Substitutions in a minibinder against a C-type lectin domain-containing protein

The target is a C-type lectin domain-containing protein from Curculionoidea.

Target sequence: MTSMQILLTIFSAICCISGASASNSTIKYYVSTDLQNWFQALINCKSAGMELAAIPTRKHQNDLSDYLNTFGYKEGYWLSGMNLGNGNYYWASTGSPVIYTNWLPNQPDNARLNENHMRGENCIQWGIYNNSKTSAWNDLYCGLTLKYICQQVETCN

Starting binder sequence: MTIAERFEAIFERGEKNGDVNEEGLEAAKLFLEYVRSSDYSPEARERLEKILAKAIKELEARQ

Co-folded model of the target and the binder:
Amino acid sequence: MTSMQILLTIFSAICCISGASASNSTIKYYVSTDLQNWFQALINCKSAGMELAAIPTRKHQNDLSDYLNTFGYKEGYWLSGMNLGNGNYYWASTGSPVIYTNWLPNQPDNARLNENHMRGENCIQWGIYNNSKTSAWNDLYCGLTLKYICQQVETCN
Amino acid sequence: MTIAERFEAIFERGEKNGDVNEEGLEAAKLFLEYVRSSDYSPEARERLEKILAKAIKELEARQ
């Protein structure tokens, strides 16, 4: 092994030994090309060995926003946040309650009484507005078809 | 039928019938089945099972 190969091996081992927590982990994102309802999006991410994206902190919000801006992703996307009609939002990828929020103004409104089908089955959509300068969340009927974002937490091997 | 096809069927029936509570209950039960049969971490599975059991109980009470 060359000195460079030994140095790279030691660096990788030190990274793993430092025990990076989920808050310090690197997340790799995949933006879908297909449109799916929220449950199918959840299933598709897991089938690919990933998870439908969760945004538990402002850092996660900023990191995903930076990723999407960098690669020119400007649509609405499913995230793993869900509400099954009991008024509470959870990240379906982790089972954790949604604590950090980045809702659009006046959202979630849960006031879809007219032509909308669901008030009890709302899922979190990542949206981009204001000429692609701002990202925030909206609550949408989970049966709508959208593109979606999978995430994978890179672990030291 | 795959689990994904079963979810789609639930949404289609709910759209046509307009029964929001029945759609939500069916979806929650199927999601619980999916959680139990899918590659979740033990922590995530436990949390989701508790969430879904509570949601199912609440939706059943709305009859």

None of these binders has been made or assayed, so all structures and effects on binding are computed predictions.

Round 1 makes three substitutions in the binder: E15Y, E23M and L48W. E15 grazes target Y141, E23 hydrogen-bonds to that tyrosine, and L48 rests on target A92 and G95. The calculation strongly disfavors the combination. Y15 and M23 reach target R119 and W48 spreads onto target M82, L84 and Y90, but the E23 hydrogen bond disappears and binder F7, F11 and F31 lose contacts. The added bulk may unsettle the existing fit.

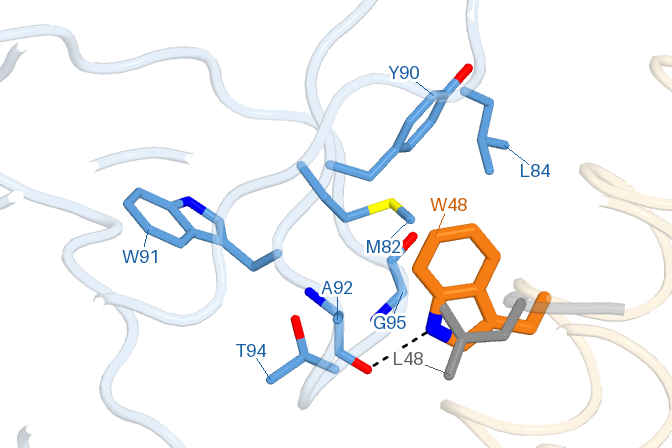
L48W near target M82, L84, Y90, A92 and G95, with the old side chain gray, the new one orange and target residues blue. These views use one predicted model apiece and draw its polar contacts as dashes; the text counts only contacts that most of the models share.

Round 2 returns to the starting binder for E23D, Y40K and A55F. E23 bonds to target Y141, Y40 lies against target K46 and S93, and A55 touches target L84. By the model, this variant is far less likely to bind. No reliable complex emerges, so the cause cannot be traced.

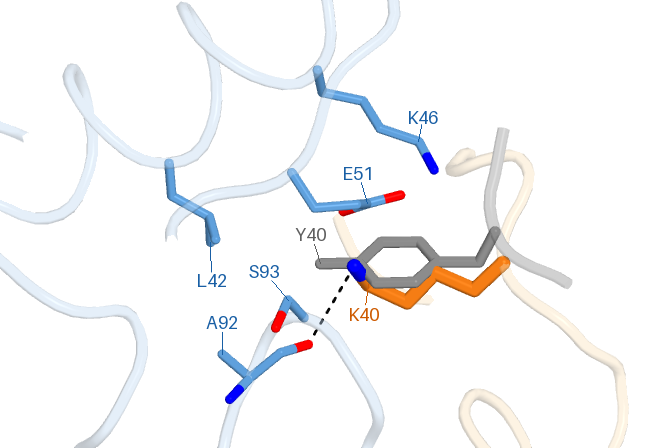
Y40K with target L42, K46, E51, A92 and S93.

Round 3 tries Y40F, removing the hydroxyl from a loop residue that hydrogen-bonds to the backbone of target A92. The calculation is indifferent, and Y40 stays. F40 loses the bond but still leans on target K46, suggesting that the bond is dispensable.

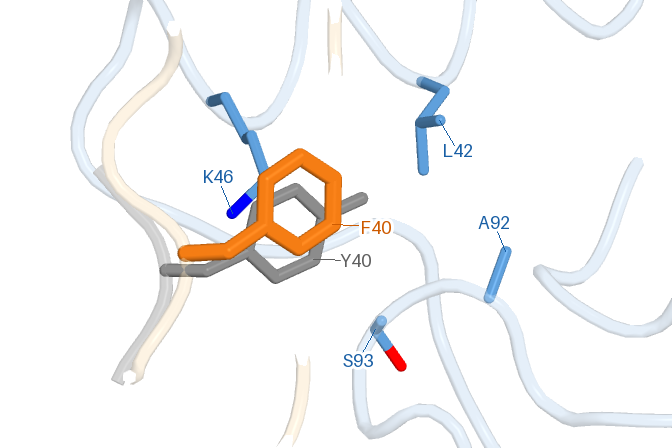
Y40F with target L42, K46, A92 and S93.

In round 4, A27L enlarges a helix 2 residue that only brushes target F39. The calculation favors it, and this becomes the working design. L27 packs against target F39 and E121. Its longer nonpolar side chain probably fills space beside the aromatic ring that alanine leaves open.

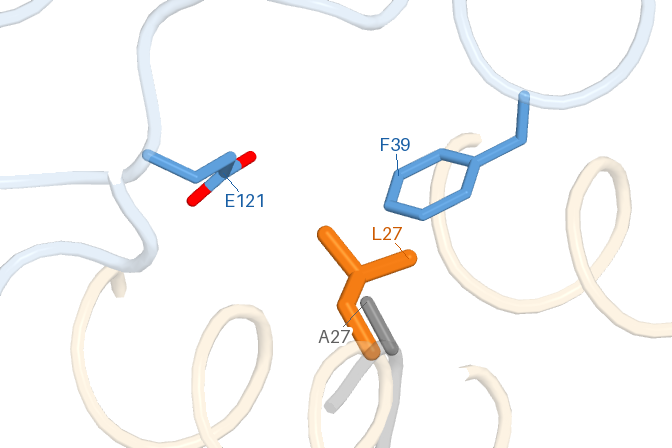
A27L with target F39 and E121.

Round 5 tests V20E, where the valine touches target R119. The model finds binding about as likely as before, so V20 remains. E20 contacts target M118 and R119, and binder E23 gains a salt bridge to R119. Such pairings may be worth little here, perhaps because water competes for the charges.

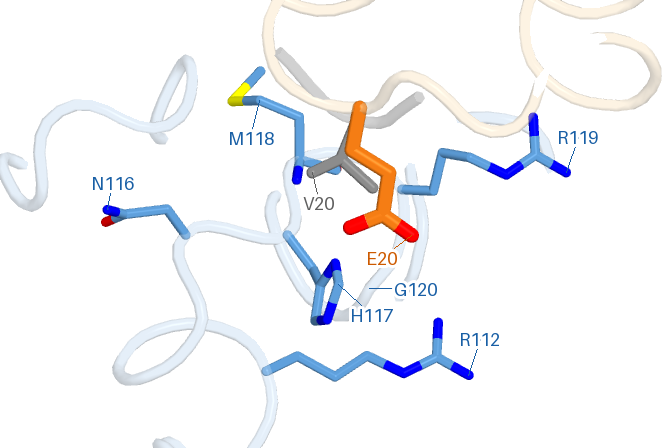
V20E beside the target loop holding H117, M118, R119 and G120.

R47S, in round 6, shortens a helix 3 residue that hydrogen-bonds to target S96 and the backbone of T94. The prediction hardly moves, and R47 is kept. Serine bonds to the backbone of target G95 instead, which may compensate.

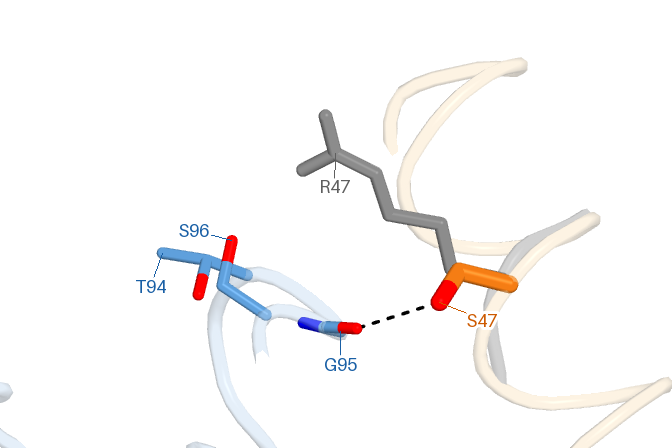
R47S with target T94, G95 and S96.

Round 7 combines F11V, E23D and E58A. F11 sits among target N37, F39, Y141, C142 and G143, while E23 and E58 hydrogen-bond to target Y141 and N86, respectively. The result is less likely to bind than the working design, by the model. V11 retains only target F39 and G143, and neither D23 nor A58 keeps a stable contact. Each shorter side chain gives something up, so any could contribute.

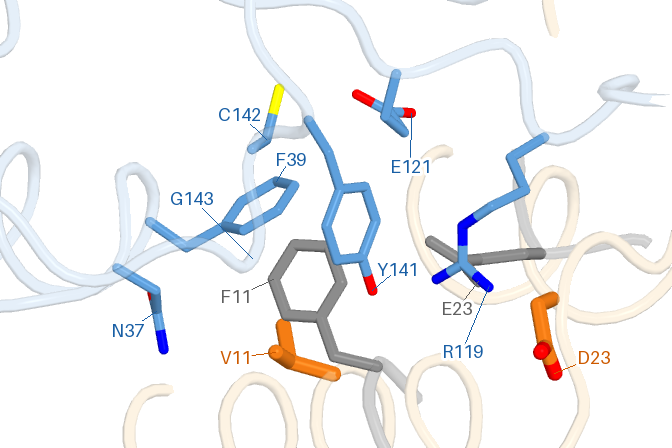
F11V and E23D with target N37, F39, R119, E121, Y141, C142 and G143.

Round 8 brings A28G, L48H and I51L. A28 skims target L84, L48 covers target A92 and G95, and I51 meets target Y90. This set is heavily disfavored by the calculation. L51 still meets Y90 and H48 adds hydrogen bonds to the target backbone, but binder L27 loses target F39. Glycine may weaken helix 2, or histidine may be too polar for its site; the round cannot separate these possibilities.

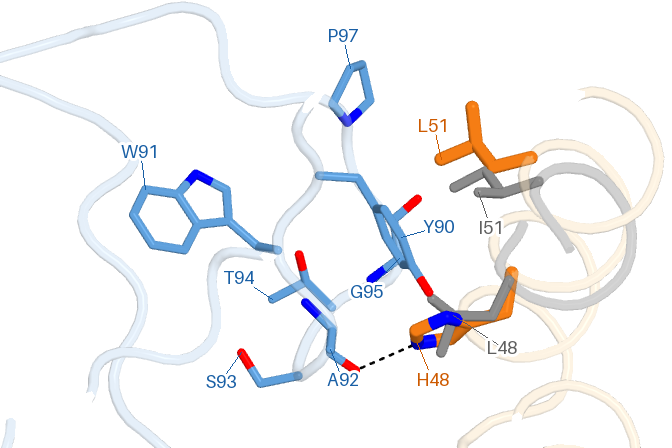
L48H and I51L along the target stretch from Y90 to G95.

Round 9 places V20P at the valine touching target R119. The model has no real preference, and valine stays. P20 contacts target M118 and R119, as glutamate does, so this position appears permissive.

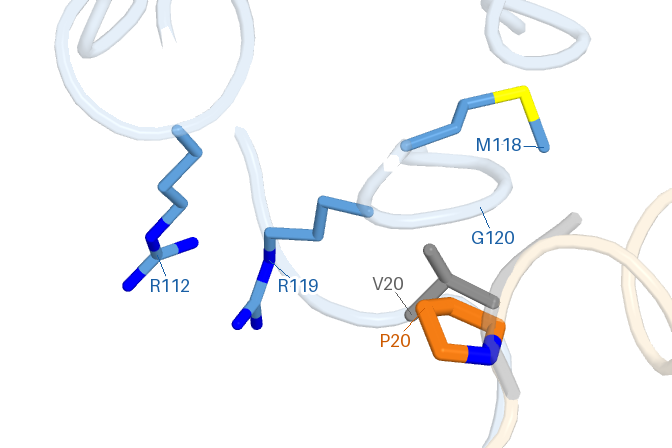
V20P with target R112, M118, R119 and G120.

Round 10 makes E23P. The glutamate packs against and hydrogen-bonds to target Y141, though it lies near the like charge of target E121. Binding becomes less likely, by the model. P23 touches only target R119. Losing the hold on Y141 probably outweighs any relief of repulsion, although proline may also strain the helix.

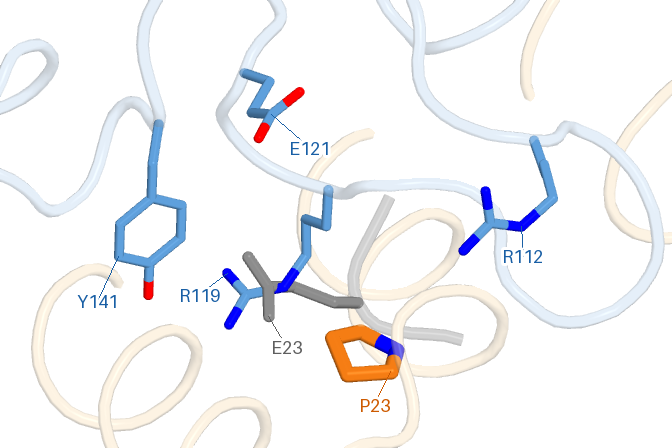
E23P with target R112, R119, E121 and Y141.

Round 11 joins G14D, E23Q and A44F. G14 has no lasting target contact, E23 bonds to target Y141, and A44 touches target T94. The calculation disfavors them by a wide margin. D14 gains no partner, F44 still touches T94, and Q23 only grazes target E121 and Y141. The missing hydrogen bond is again a suspect, but the other substitutions may share the cost.

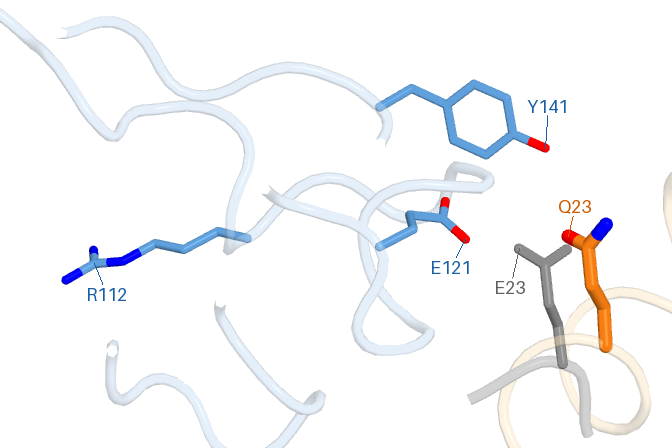
E23Q with target R112, E121 and Y141.

Round 12 applies F11Q, E23D and Y34D. F11 and E23 both engage target Y141, and Y34 lies across target L42, I43 and K46. By the model, the variant is much less likely to bind. It has no dependable predicted placement on the target. Replacing two interface rings with polar groups plausibly removes too much nonpolar packing.

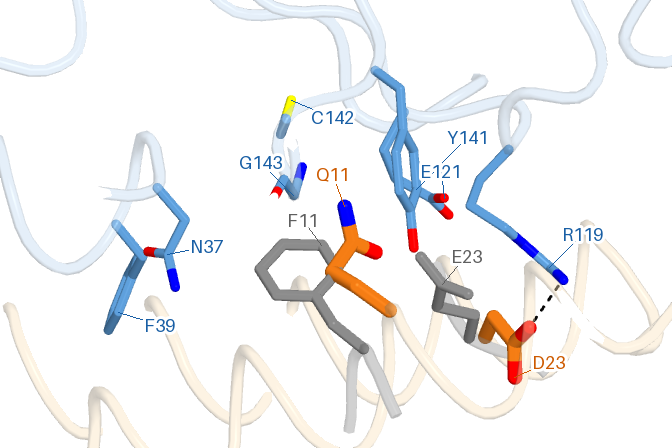
F11Q and E23D with target N37, F39, R119, E121, Y141, C142 and G143.

In round 13, F11V comes with S38W and A55V. F11 spans the patch from target F39 to Y141, S38 brushes target K46, and A55 touches target L84. The calculation comes down strongly against the trio. W38 packs on target K46 and V55 reaches target N86, but the binder shifts: V11 keeps only target F39, and E23 loses its hydrogen bond. The new contacts apparently cannot offset the disruption.

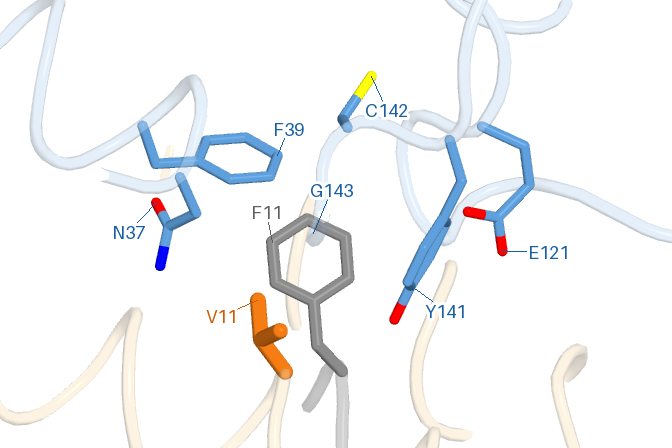
F11V with target N37, F39, E121, Y141, C142 and G143.

Round 14 tests F11K alone, at the ring nestled among target N37, F39 and Y141 through G143. Lysine makes binding far less likely, by the model. K11 touches only target Y141, and binder L27 slips off target F39. A flexible, charged chain seems a poor replacement for a flat nonpolar ring here.

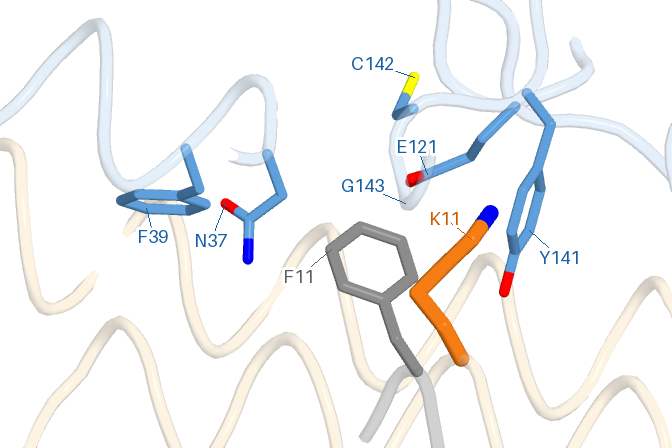
F11K with target N37, F39, E121, Y141, C142 and G143.

Round 15 introduces N17T, D39N and L59H. N17 has no consistent target contact, the backbone of D39 hydrogen-bonds to target K46, and L59 skims target L84. The calculation favors this set, and all three join L27 in the working design. Their own contacts are essentially unchanged, while binder E15 gains a salt bridge to target R119. The contacts offer no firm explanation, and no single substitution can be credited.

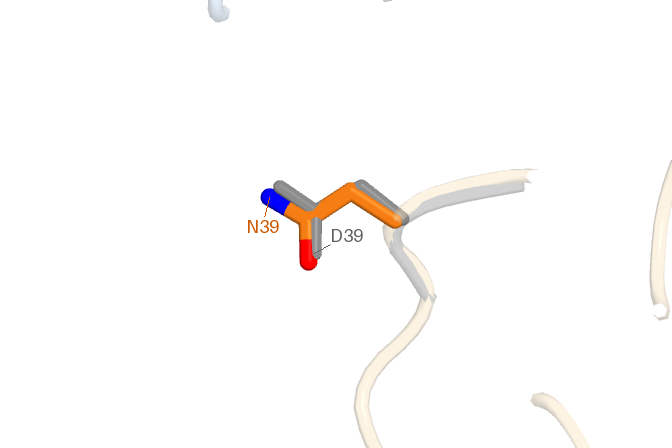
Close-up of D39N, with no target residue near enough to be drawn.

Round 16 tries F11Y, adding a hydroxyl to the ring that contacts target N37, F39 and Y141 through G143. The model rates it less likely to bind than the new working design. Y11 touches the same residues, so contacts do not explain the drop. The site may penalize a polar tip.

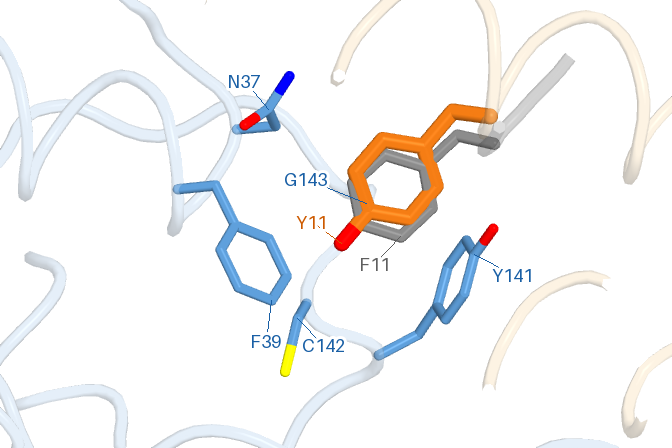
F11Y with target N37, F39, Y141, C142 and G143.

Round 17 makes F31Y, at the ring set against target W38, F39, L42, M82 and A92. The calculation rates the two about equally, and F31 stays. Y31 keeps all but A92, which probably preserves the main packing. The salt bridge from binder E15 and the hydrogen bond from binder Y40 vanish, suggesting that neither is essential.

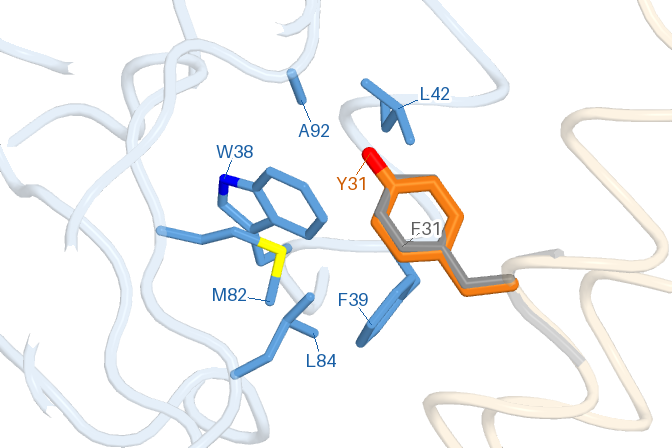
F31Y with target W38, F39, L42, M82, L84 and A92.

Round 18 groups V20E, Y34F and K54R. V20 touches target M118 and R119, Y34 covers target L42 and I43, and K54 has no regular partner. Binding is about equally likely by the model, so none is adopted. E20 keeps target M118, R54 grazes target N86, and F34 packs on target L42, I43 and K46. The ring at position 34 seems to serve without its hydroxyl.

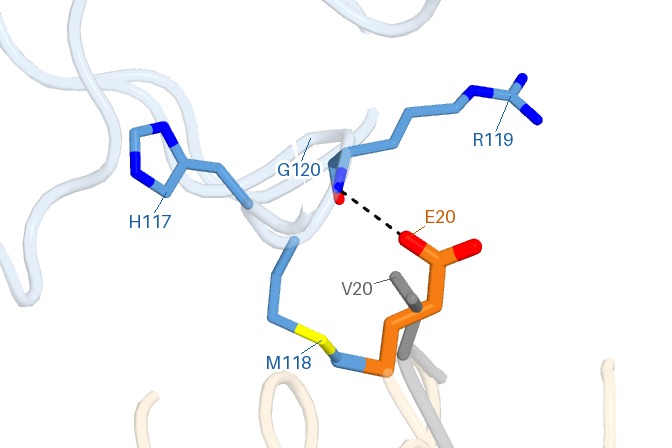
V20E with target H117, M118, R119 and G120.

Round 19 makes L27A, restoring alanine where leucine packs against target F39. The reversal is disfavored by the calculation. A27 barely reaches target F39 and E121, and binder Y34 loses target L42. Together with round 4, this supports the inference that leucine fills a useful space.

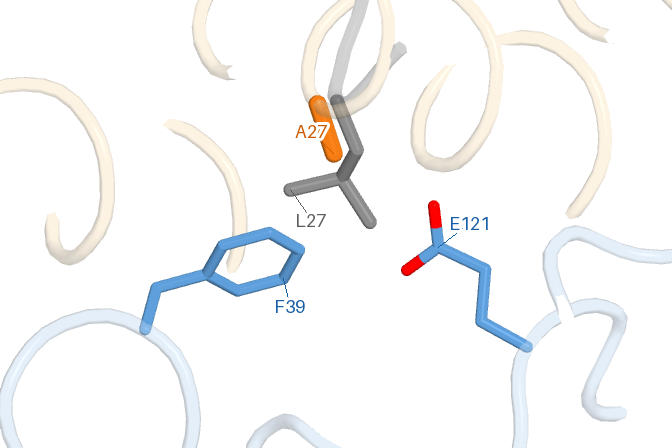
L27A with target F39 and E121.

The best design overall is the working design from round 15, carrying N17T, A27L, D39N and L59H. By the model, it is far more likely to bind than the starting binder, and its interface is predicted with confidence.

Final binder sequence: MTIAERFEAIFERGEKTGDVNEEGLELAKLFLEYVRSSNYSPEARERLEKILAKAIKEHEARQ

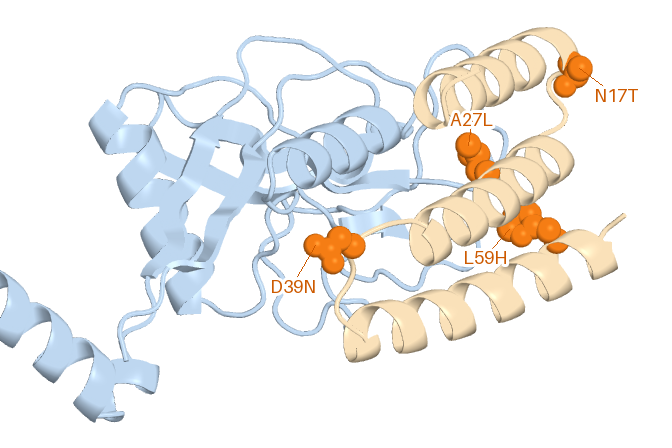
The whole final complex, with the target pale blue, the binder pale orange and side chains that differ from the start as orange spheres.

Against this target, the predictions favor nonpolar packing around target F39, supplied by binder F7, F11, L27 and F31. Position 11 prefers phenylalanine even to tyrosine, position 27 prefers leucine to alanine, and position 31 accepts either aromatic ring. They also favor keeping binder E23 for its hydrogen bond to target Y141: every variant replacing it fares worse, though only proline is tested alone.

A ring at binder position 34 covers target L42 and I43, and binder L48, I51, L52 and A55 line the surface formed by target L84, Y90, A92 and G95. These are sensible to retain, although none is varied in isolation. Binder positions 20 and 47 tolerate change, as does removal of the Y40 hydroxyl. The calculations argue against smaller or more polar residues at position 11, and against trading established packing for extra bulk or polar contacts elsewhere.